# Tuning a nanobody against HmoA, swap by swap

The target is HmoA, a heme-degrading monooxygenase from Parvularcula. The site addressed by our binder, a nanobody, centers on a charged helix and the loop that follows it, with other helices and strands alongside.

Target sequence: MTKHAAFYHWKVKSGREEEFEAAWAKVTEDGKSRCGSLGATLSRCDDGTYAAYALWPDKESREKCWLGDQSQTEEAKALVDCTEEKLSEVLMDVKTDMMG

Starting nanobody: EVQLVESGGGLVQAGGSLRLSCAASGSTFSSFLMRWYRQAPGKQRELVASISYSGYTYYVDSVKGRFTISRDNAENTLYLQMNSLKPEDTAVYYCWDRDEPLTLKSYWGQGTQVTVSS

This is the structural model for those sequences.
Amino acid sequence: MTKHAAFYHWKVKSGREEEFEAAWAKVTEDGKSRCGSLGATLSRCDDGTYAAYALWPDKESREKCWLGDQSQTEEAKALVDCTEEKLSEVLMDVKTDMMG
Amino acid sequence: EVQLVESGGGLVQAGGSLRLSCAASGSTFSSFLMRWYRQAPGKQRELVASISYSGYTYYVDSVKGRFTISRDNAENTLYLQMNSLKPEDTAVYYCWDRDEPLTLKSYWGQGTQVTVSS
Repeated sequence: MTKHAAFYHWKVKSGREEEFEAAWAKVTEDGKSRCGSLGATLSRCDDGTYAAYALWPDKESREKCWLGDQSQTEEAKALVDCTEEKLSEVLMDVKTDMMG
Repeated sequence: EVQLVESGGGLVQAGGSLRLSCAASGSTFSSFLMRWYRQAPGKQRELVASISYSGYTYYVDSVKGRFTISRDNAENTLYLQMNSLKPEDTAVYYCWDRDEPLTLKSYWGQGTQVTVSS
């Protein structure tokens, strides 16, 4: 199975960066524990925006993760509320993985 | 902003079939996840079925084997084929759309009435 990745880029509301980071971490942990996500990194870009790279065992596992009604959690709501704008999302099949 | 318009509801006898449609429009529509919900009089709105962009599906137990959710990504349209209808399926059926995972930016239609008579 080809691993599947998602890249996200957001502008976070000024002053709400810590809240965004905490909410993101909880949503990511849910995806790992419930859906088999391989994890993700969240980075603050040099311009102050935020980016994440998330890895999944396959495209199916990512898409299935959200089919039930779990998307209504307080952490998912908090993530949206802290976000000023979603700048981009890029979905990718992993061709070569040289991470440890 | 996404707008959702449901159609296809109506009155049908028990054992019958209906096909609901939901047309989605708007400049921000990306349709990562679409769902049908329903609300019977005096009850809370409940999930009926979900479908991902690639066509993976989920159904609540009460409709498995009787209802089929599908989508046409080129037409931005969501469908619910309802077979073997029962009086307990009587409800207002709502289309729901979320354009991104991990966001709460979601959209609701106005609903279409389905009435199943015995």

All structures and binding outcomes here come from computation, not measurement. Residues are numbered sequentially along each chain, not by an antibody scheme.

At the start, the nanobody's CDR2 loop meets the target helix around E63, CDR1 meets the target loop around W66, and CDR3 reaches toward target V27, V80 and K86. Each step swaps binder residues in the working design, meaning the best one so far.

## Step 1: Y56R

Y56 in CDR2 rests against target E60, E63 and K64. Does Y56R improve recognition of the target?

No, predicted recognition worsens sharply, and no reliable pose emerges. Arginine might seem suited to the glutamates, but a flat ring probably covers these long side chains better and avoids repelling K64.

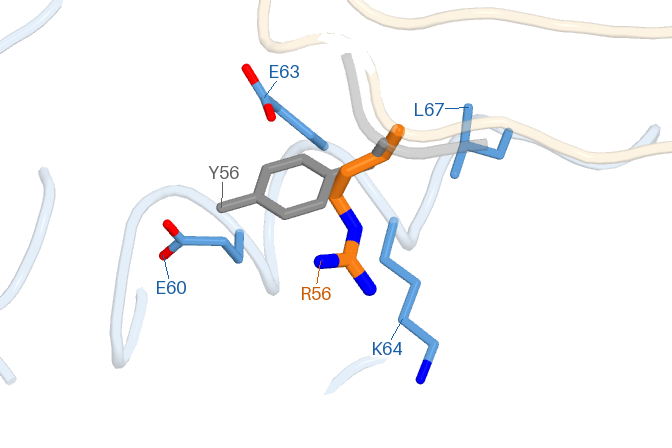
Y56R beside target E60, E63, K64 and L67, with the old side chain gray, the new one orange and target residues blue. In every panel, a dashed line is a polar contact in that particular model; the text goes by what most predictions agree on, which may be fewer bonds.

## Step 2: R35W and Y56R

R35 in CDR1 hydrogen-bonds to the backbone of target W66 and G68 and forms a salt bridge with D69. Binder Y56 covers the helix. Does the R35W, Y56R variant outperform the working design?

No, it is predicted to underperform badly, with no dependable placement. Y56R is damaging alone, so we learn little about tryptophan.

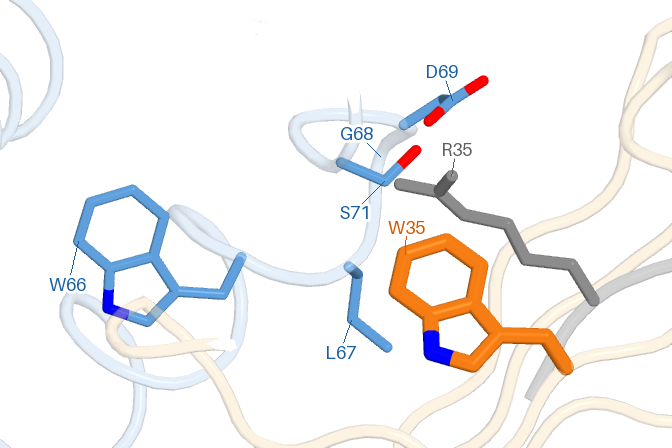
R35W near target W66, L67, G68 and D69.

## Step 3: F29I

F29 in CDR1 makes no lasting contact with the target. Would F29I compromise the binder's hold?

Unlikely; the modelled hold stays about the same, and the swap is dropped. Isoleucine also lacks a stable contact, though the pose shifts and some packing is lost, including binder F32 against target W66.

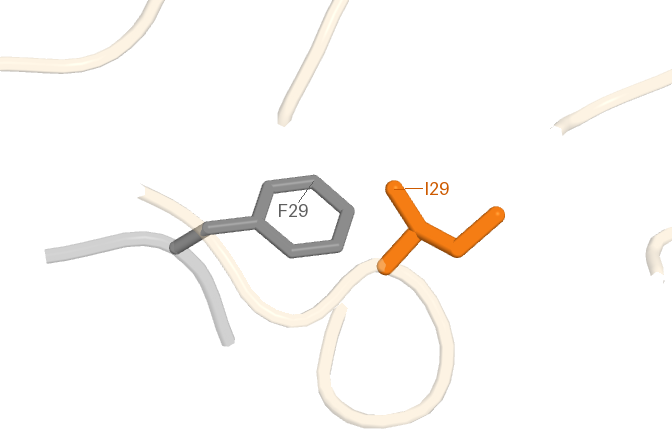
F29I, with the old binder overlaid on the new pose and no target residue close enough to draw.

## Step 4: R35Q and S52D

R35 bonds to the target loop, while S52 in CDR2 touches and hydrogen-bonds to target E63. Do R35Q and S52D improve recognition?

No, computed recognition is far worse, and the pose is uncertain. Aspartate may repel E63, though neither swap is tested alone.

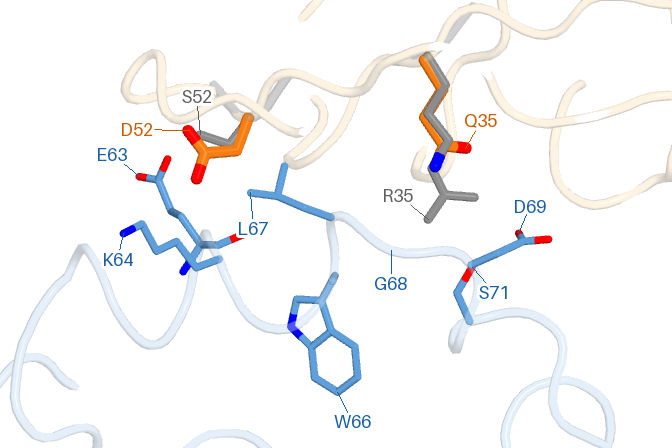
R35Q and S52D overlaid on the earlier pose, near target E63, W66 and D69.

## Step 5: Y56V

Y56 lies across target E60, E63 and K64. Does the Y56V variant outbind the working design?

No, predicted binding falls steeply, leaving no convincing pose. Valine is hydrophobic but short, so together with arginine it suggests a need for a broad aromatic face.

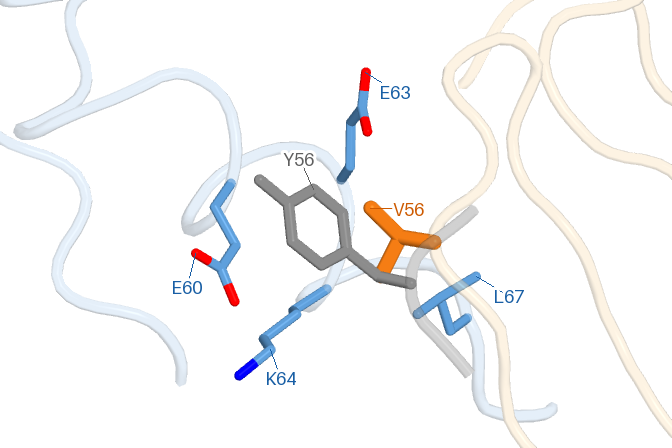
Y56V beside target E60, E63, K64 and L67.

## Step 6: R35S and G55E

R35 engages target W66, G68 and D69, whereas G55 in CDR2 has no regular partner. Would R35S with G55E loosen the hold?

Probably not; the predicted hold is similar, and the working design stays. Neither new residue engages the target consistently, and binder E100 loses its salt bridge to target K86. The arginine's bonds appear dispensable, at least in this pairing.

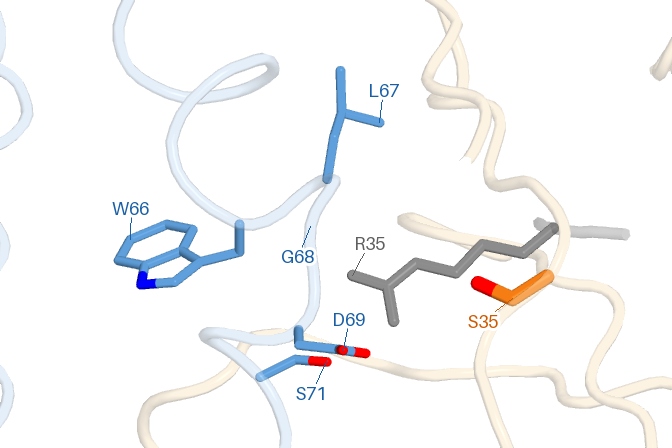
R35S near target W66, G68 and D69.

## Step 7: S50G and L102F

S50 in CDR2 touches target L67 and hydrogen-bonds to its backbone. L102 in CDR3 sits against target V27 and W66. Do S50G and L102F improve recognition?

No, predicted recognition worsens. F102 meets target Y8, V27 and L79, while G50 only grazes L67. Losing the serine's hydrogen bond is a plausible cause, but the effects cannot be separated.

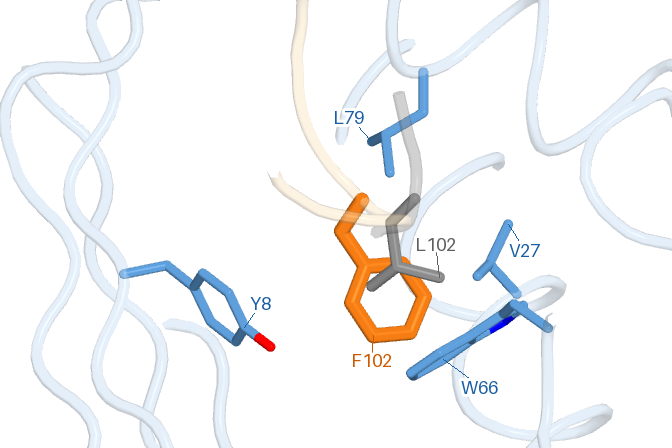
L102F among target Y8, V27, W66 and L79.

## Step 8: F32T and L102M

F32 in CDR1 leans on target R62 and W66, and binder L102 on target V27 and W66. Does the F32T, L102M variant outperform the working design?

No, they are predicted to perform alike, so neither swap is kept. T32 has no lasting contact, while the backbone of M102 hydrogen-bonds to target W10, perhaps offsetting the lost packing.

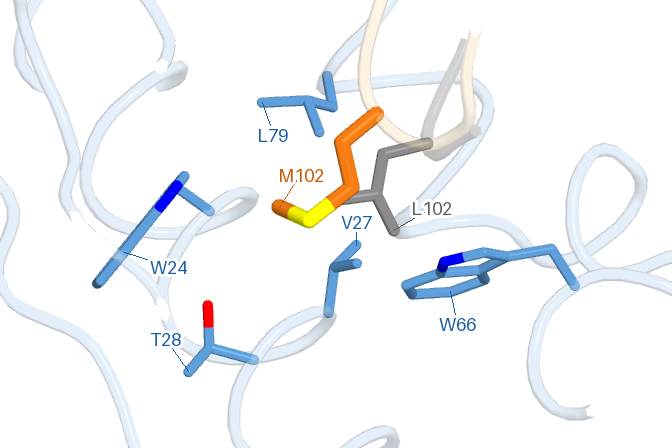
L102M among target W24, V27, W66 and L79.

## Step 9: Y56P and R98L

Y56 covers the target helix, and R98 in CDR3 just brushes target S71. Would Y56P with R98L compromise the hold?

Yes, severely in the prediction, which yields no trustworthy pose. Proline removes the aromatic ring and may distort CDR2. Earlier swaps at 56 make it the likelier culprit.

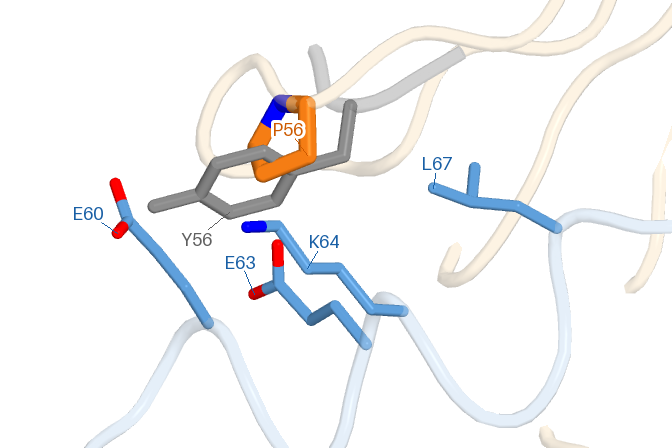
Y56P beside target E60, E63 and K64.

## Step 10: S50W and G55N

S50 bonds to the backbone of target L67, while binder G55 has no stable contact. Do S50W and G55N improve recognition?

No, modelled recognition is much worse, with no settled placement. Tryptophan is probably too bulky for the serine's space, though G55N could contribute.

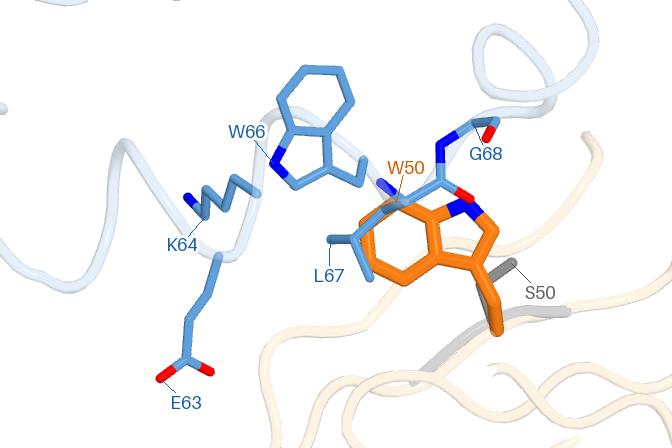
S50W overlaid on the earlier pose, near target E63, W66 and L67.

## Step 11: S52N

S52 offers its hydroxyl to target E63. Does the S52N variant outbind the working design?

No, it is predicted to fall far behind, and no reliable pose is found. Asparagine can also donate hydrogen bonds, so serine's small size and geometry seem to matter.

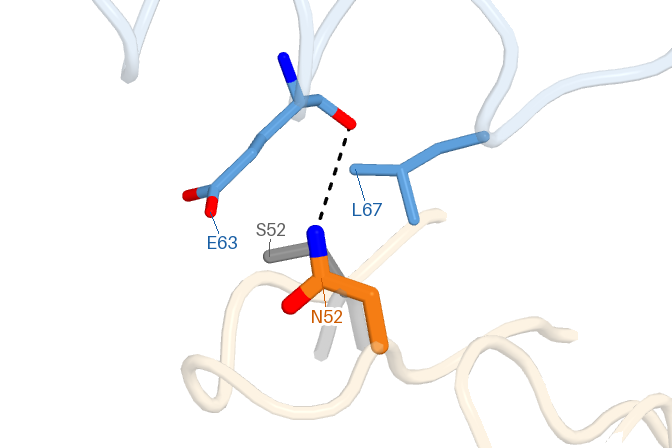
S52N beside target E63 and L67.

## Step 12: R35Y

The working design is still the starting one, with R35 bonded to target W66, G68 and D69. Would R35Y compromise the hold?

Unlikely; the hold is predicted to tighten, and R35Y is carried forward. Tyrosine keeps the hydrogen bond to the W66 backbone and gives up those other bonds. Binder D99 takes over from E100 in the salt bridge to target K86, while binder R98 and E100 settle against target W66 and Y8, respectively.

Since serine was tolerated in step 6, charge at 35 looks unnecessary. The gain may come from tyrosine's fit and the adjustment of CDR3.

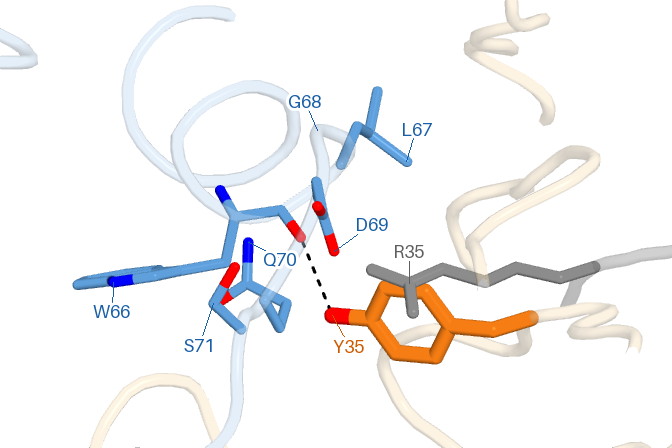
R35Y near target W66, L67, G68 and D69.

## Step 13: T103I

T103 in CDR3 only skims target L79 and V80. Does T103I improve recognition?

No, predicted recognition is essentially unaffected, and threonine stays. Isoleucine nestles against target A76 and V80, but extra hydrophobic contact here apparently brings little net benefit.

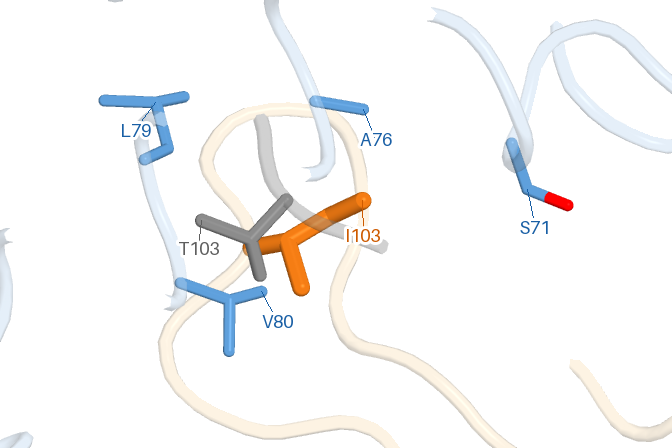
T103I near target S71, A76, L79 and V80.

## Step 14: R98L and L102F

R98 now rests on target W66, and L102 sits among target Y8, W10, W24 and V27. Does the R98L, L102F variant outperform the working design?

Yes, it is predicted to bind better, and both swaps are kept. L98 touches target S71. F102 meets target V27, W66 and A76 and makes a backbone-to-backbone hydrogen bond with V80. Binder F29 also gains contact with target K86 and S88.

The larger ring may fill this hydrophobic region better, though the credit belongs to the pair. Both swaps appeared earlier in poorer variants, so a losing combination need not condemn each member.

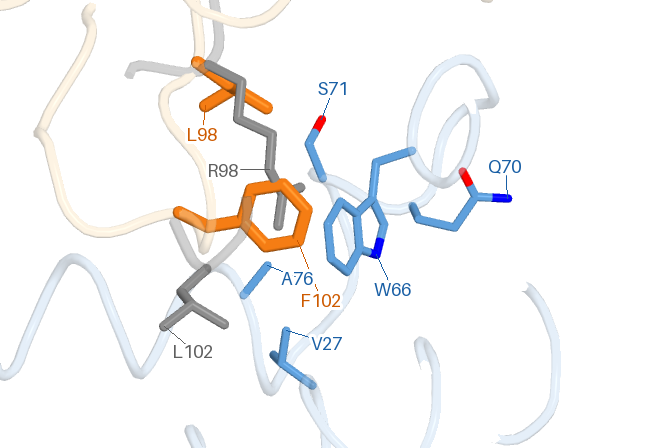
L102F and R98L near target V27, W66, S71 and A76, with the old binder overlaid on the new pose.

## Step 15: F29S and L98Q

F29 lies against target K86 and S88, and binder L98 against target S71. Would F29S with L98Q weaken the hold?

Unlikely; the computed hold tightens, and both join the working design. S29 has no lasting contact, while Q98 still touches S71. Binder W96 gains a hydrogen bond to target S71, and F102 reaches target Q70. Glutamine may suit this polar loop better than leucine, but neither swap is isolated.

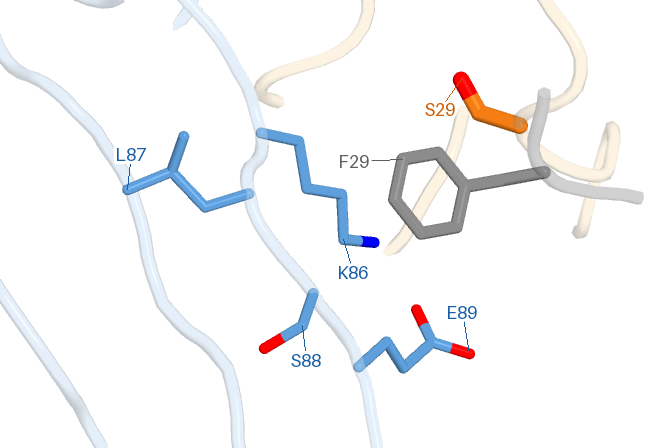
F29S near target K86, L87, S88 and E89.

## Step 16: Q98R and F102L

Q98 touches target S71, and F102 engages target V27, W66, Q70, S71, A76 and V80. Do Q98R and F102L, which restore the starting residues, improve recognition?

No, predicted recognition worsens greatly. R98 still meets S71, but L102 lies against target Y8, W10 and V27 without the backbone bond to V80. The links from binder W96 to target S71 and binder D99 to target K86 also vanish. Positions 98 and 102 may jointly set how CDR3 sits.

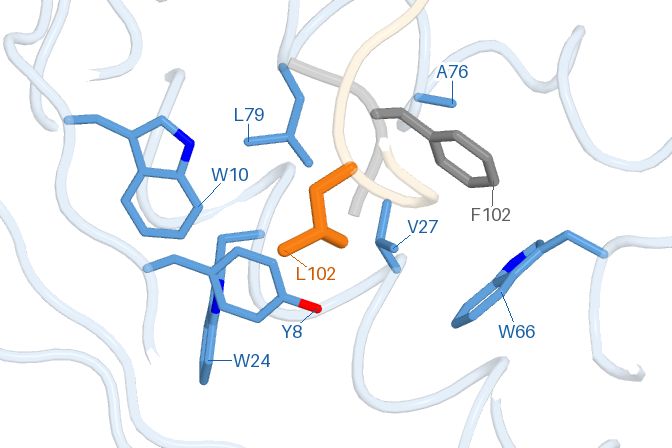
F102L among target Y8, W10, V27, W66 and A76.

## Step 17: F32G and Y58L

F32 now leans on target R62 and E63, and Y58 in CDR2 on target L67. Does the F32G, Y58L variant outperform the working design?

No, it is predicted to underperform by a wide margin. L58 still reaches L67, but G32 has no stable contact, and binder W96 and Q98 lose target S71. Threonine at 32 was tolerated in an earlier pairing, so glycine's flexibility or the loss of the ring at 58 may be responsible.

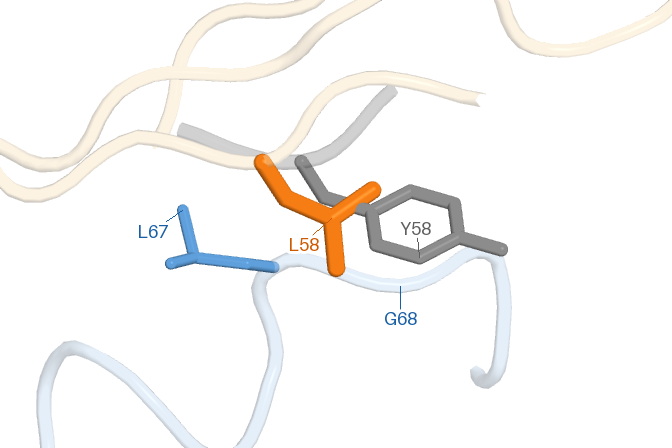
Y58L beside target L67 and G68.

## Step 18: S52R and Y56P

S52 hydrogen-bonds to target E63, and Y56 covers the surrounding helix. Would S52R with Y56P compromise the hold?

Yes, the predicted hold is far weaker, with no credible pose, and the working design stands. Both positions were sensitive to single swaps, so this pair probably dismantles the fit around E63.

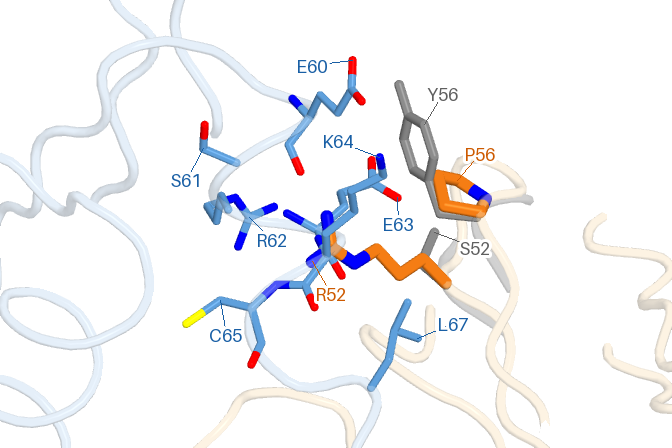
S52R and Y56P overlaid on the earlier pose, near target E60, E63, K64 and L67.

## The resulting design

The best design is the one from step 15. It carries F29S, R35Y, R98Q and L102F, has a confidently modelled interface, and is predicted to bind far better than the start.

Final sequence: EVQLVESGGGLVQAGGSLRLSCAASGSTSSSFLMYWYRQAPGKQRELVASISYSGYTYYVDSVKGRFTISRDNAENTLYLQMNSLKPEDTAVYYCWDQDEPFTLKSYWGQGTQVTVSS

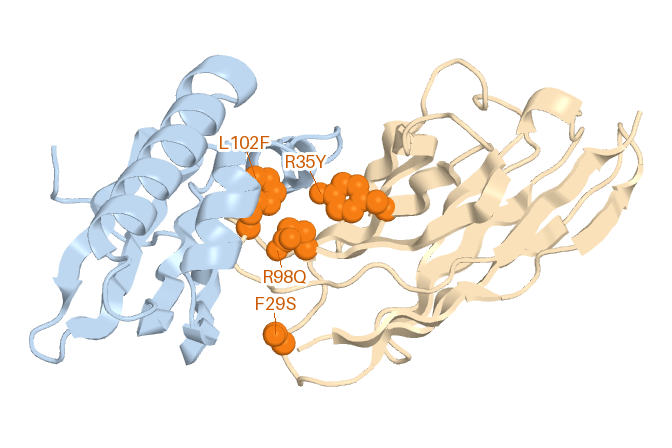
The whole final complex, with the target pale blue, the binder pale orange and side chains that differ from the start as orange spheres.

## What HmoA wants from a binder

At the charged helix, the predictions favor small hydroxyl groups beside an aromatic ring. Binder S52 and S54 hydrogen-bond to target E63, while binder Y56 lies across target E60, E63 and K64.

Along the target loop, they favor uncharged hydrogen-bonding residues. Binder Y35 and S50 reach the backbone of target W66 and L67, framework Y37 bonds to target D69, and binder W96 and Q98 meet target S71. Tyrosine at 35 is the only single swap with a predicted gain.

In CDR3, they favor phenylalanine at 102, against target V27, W66 and A76, paired with an uncharged residue at 98. Nearby, binder D99 and E100 form salt bridges with target K86 and R62, respectively.

The predictions argue against replacing Y56 or enlarging S52. From paired swaps only, they also discourage glycine or tryptophan at 50, and F32G combined with Y58L. Adding contact is not enough in itself: isoleucine at 103 packs more closely with no expected gain in binding.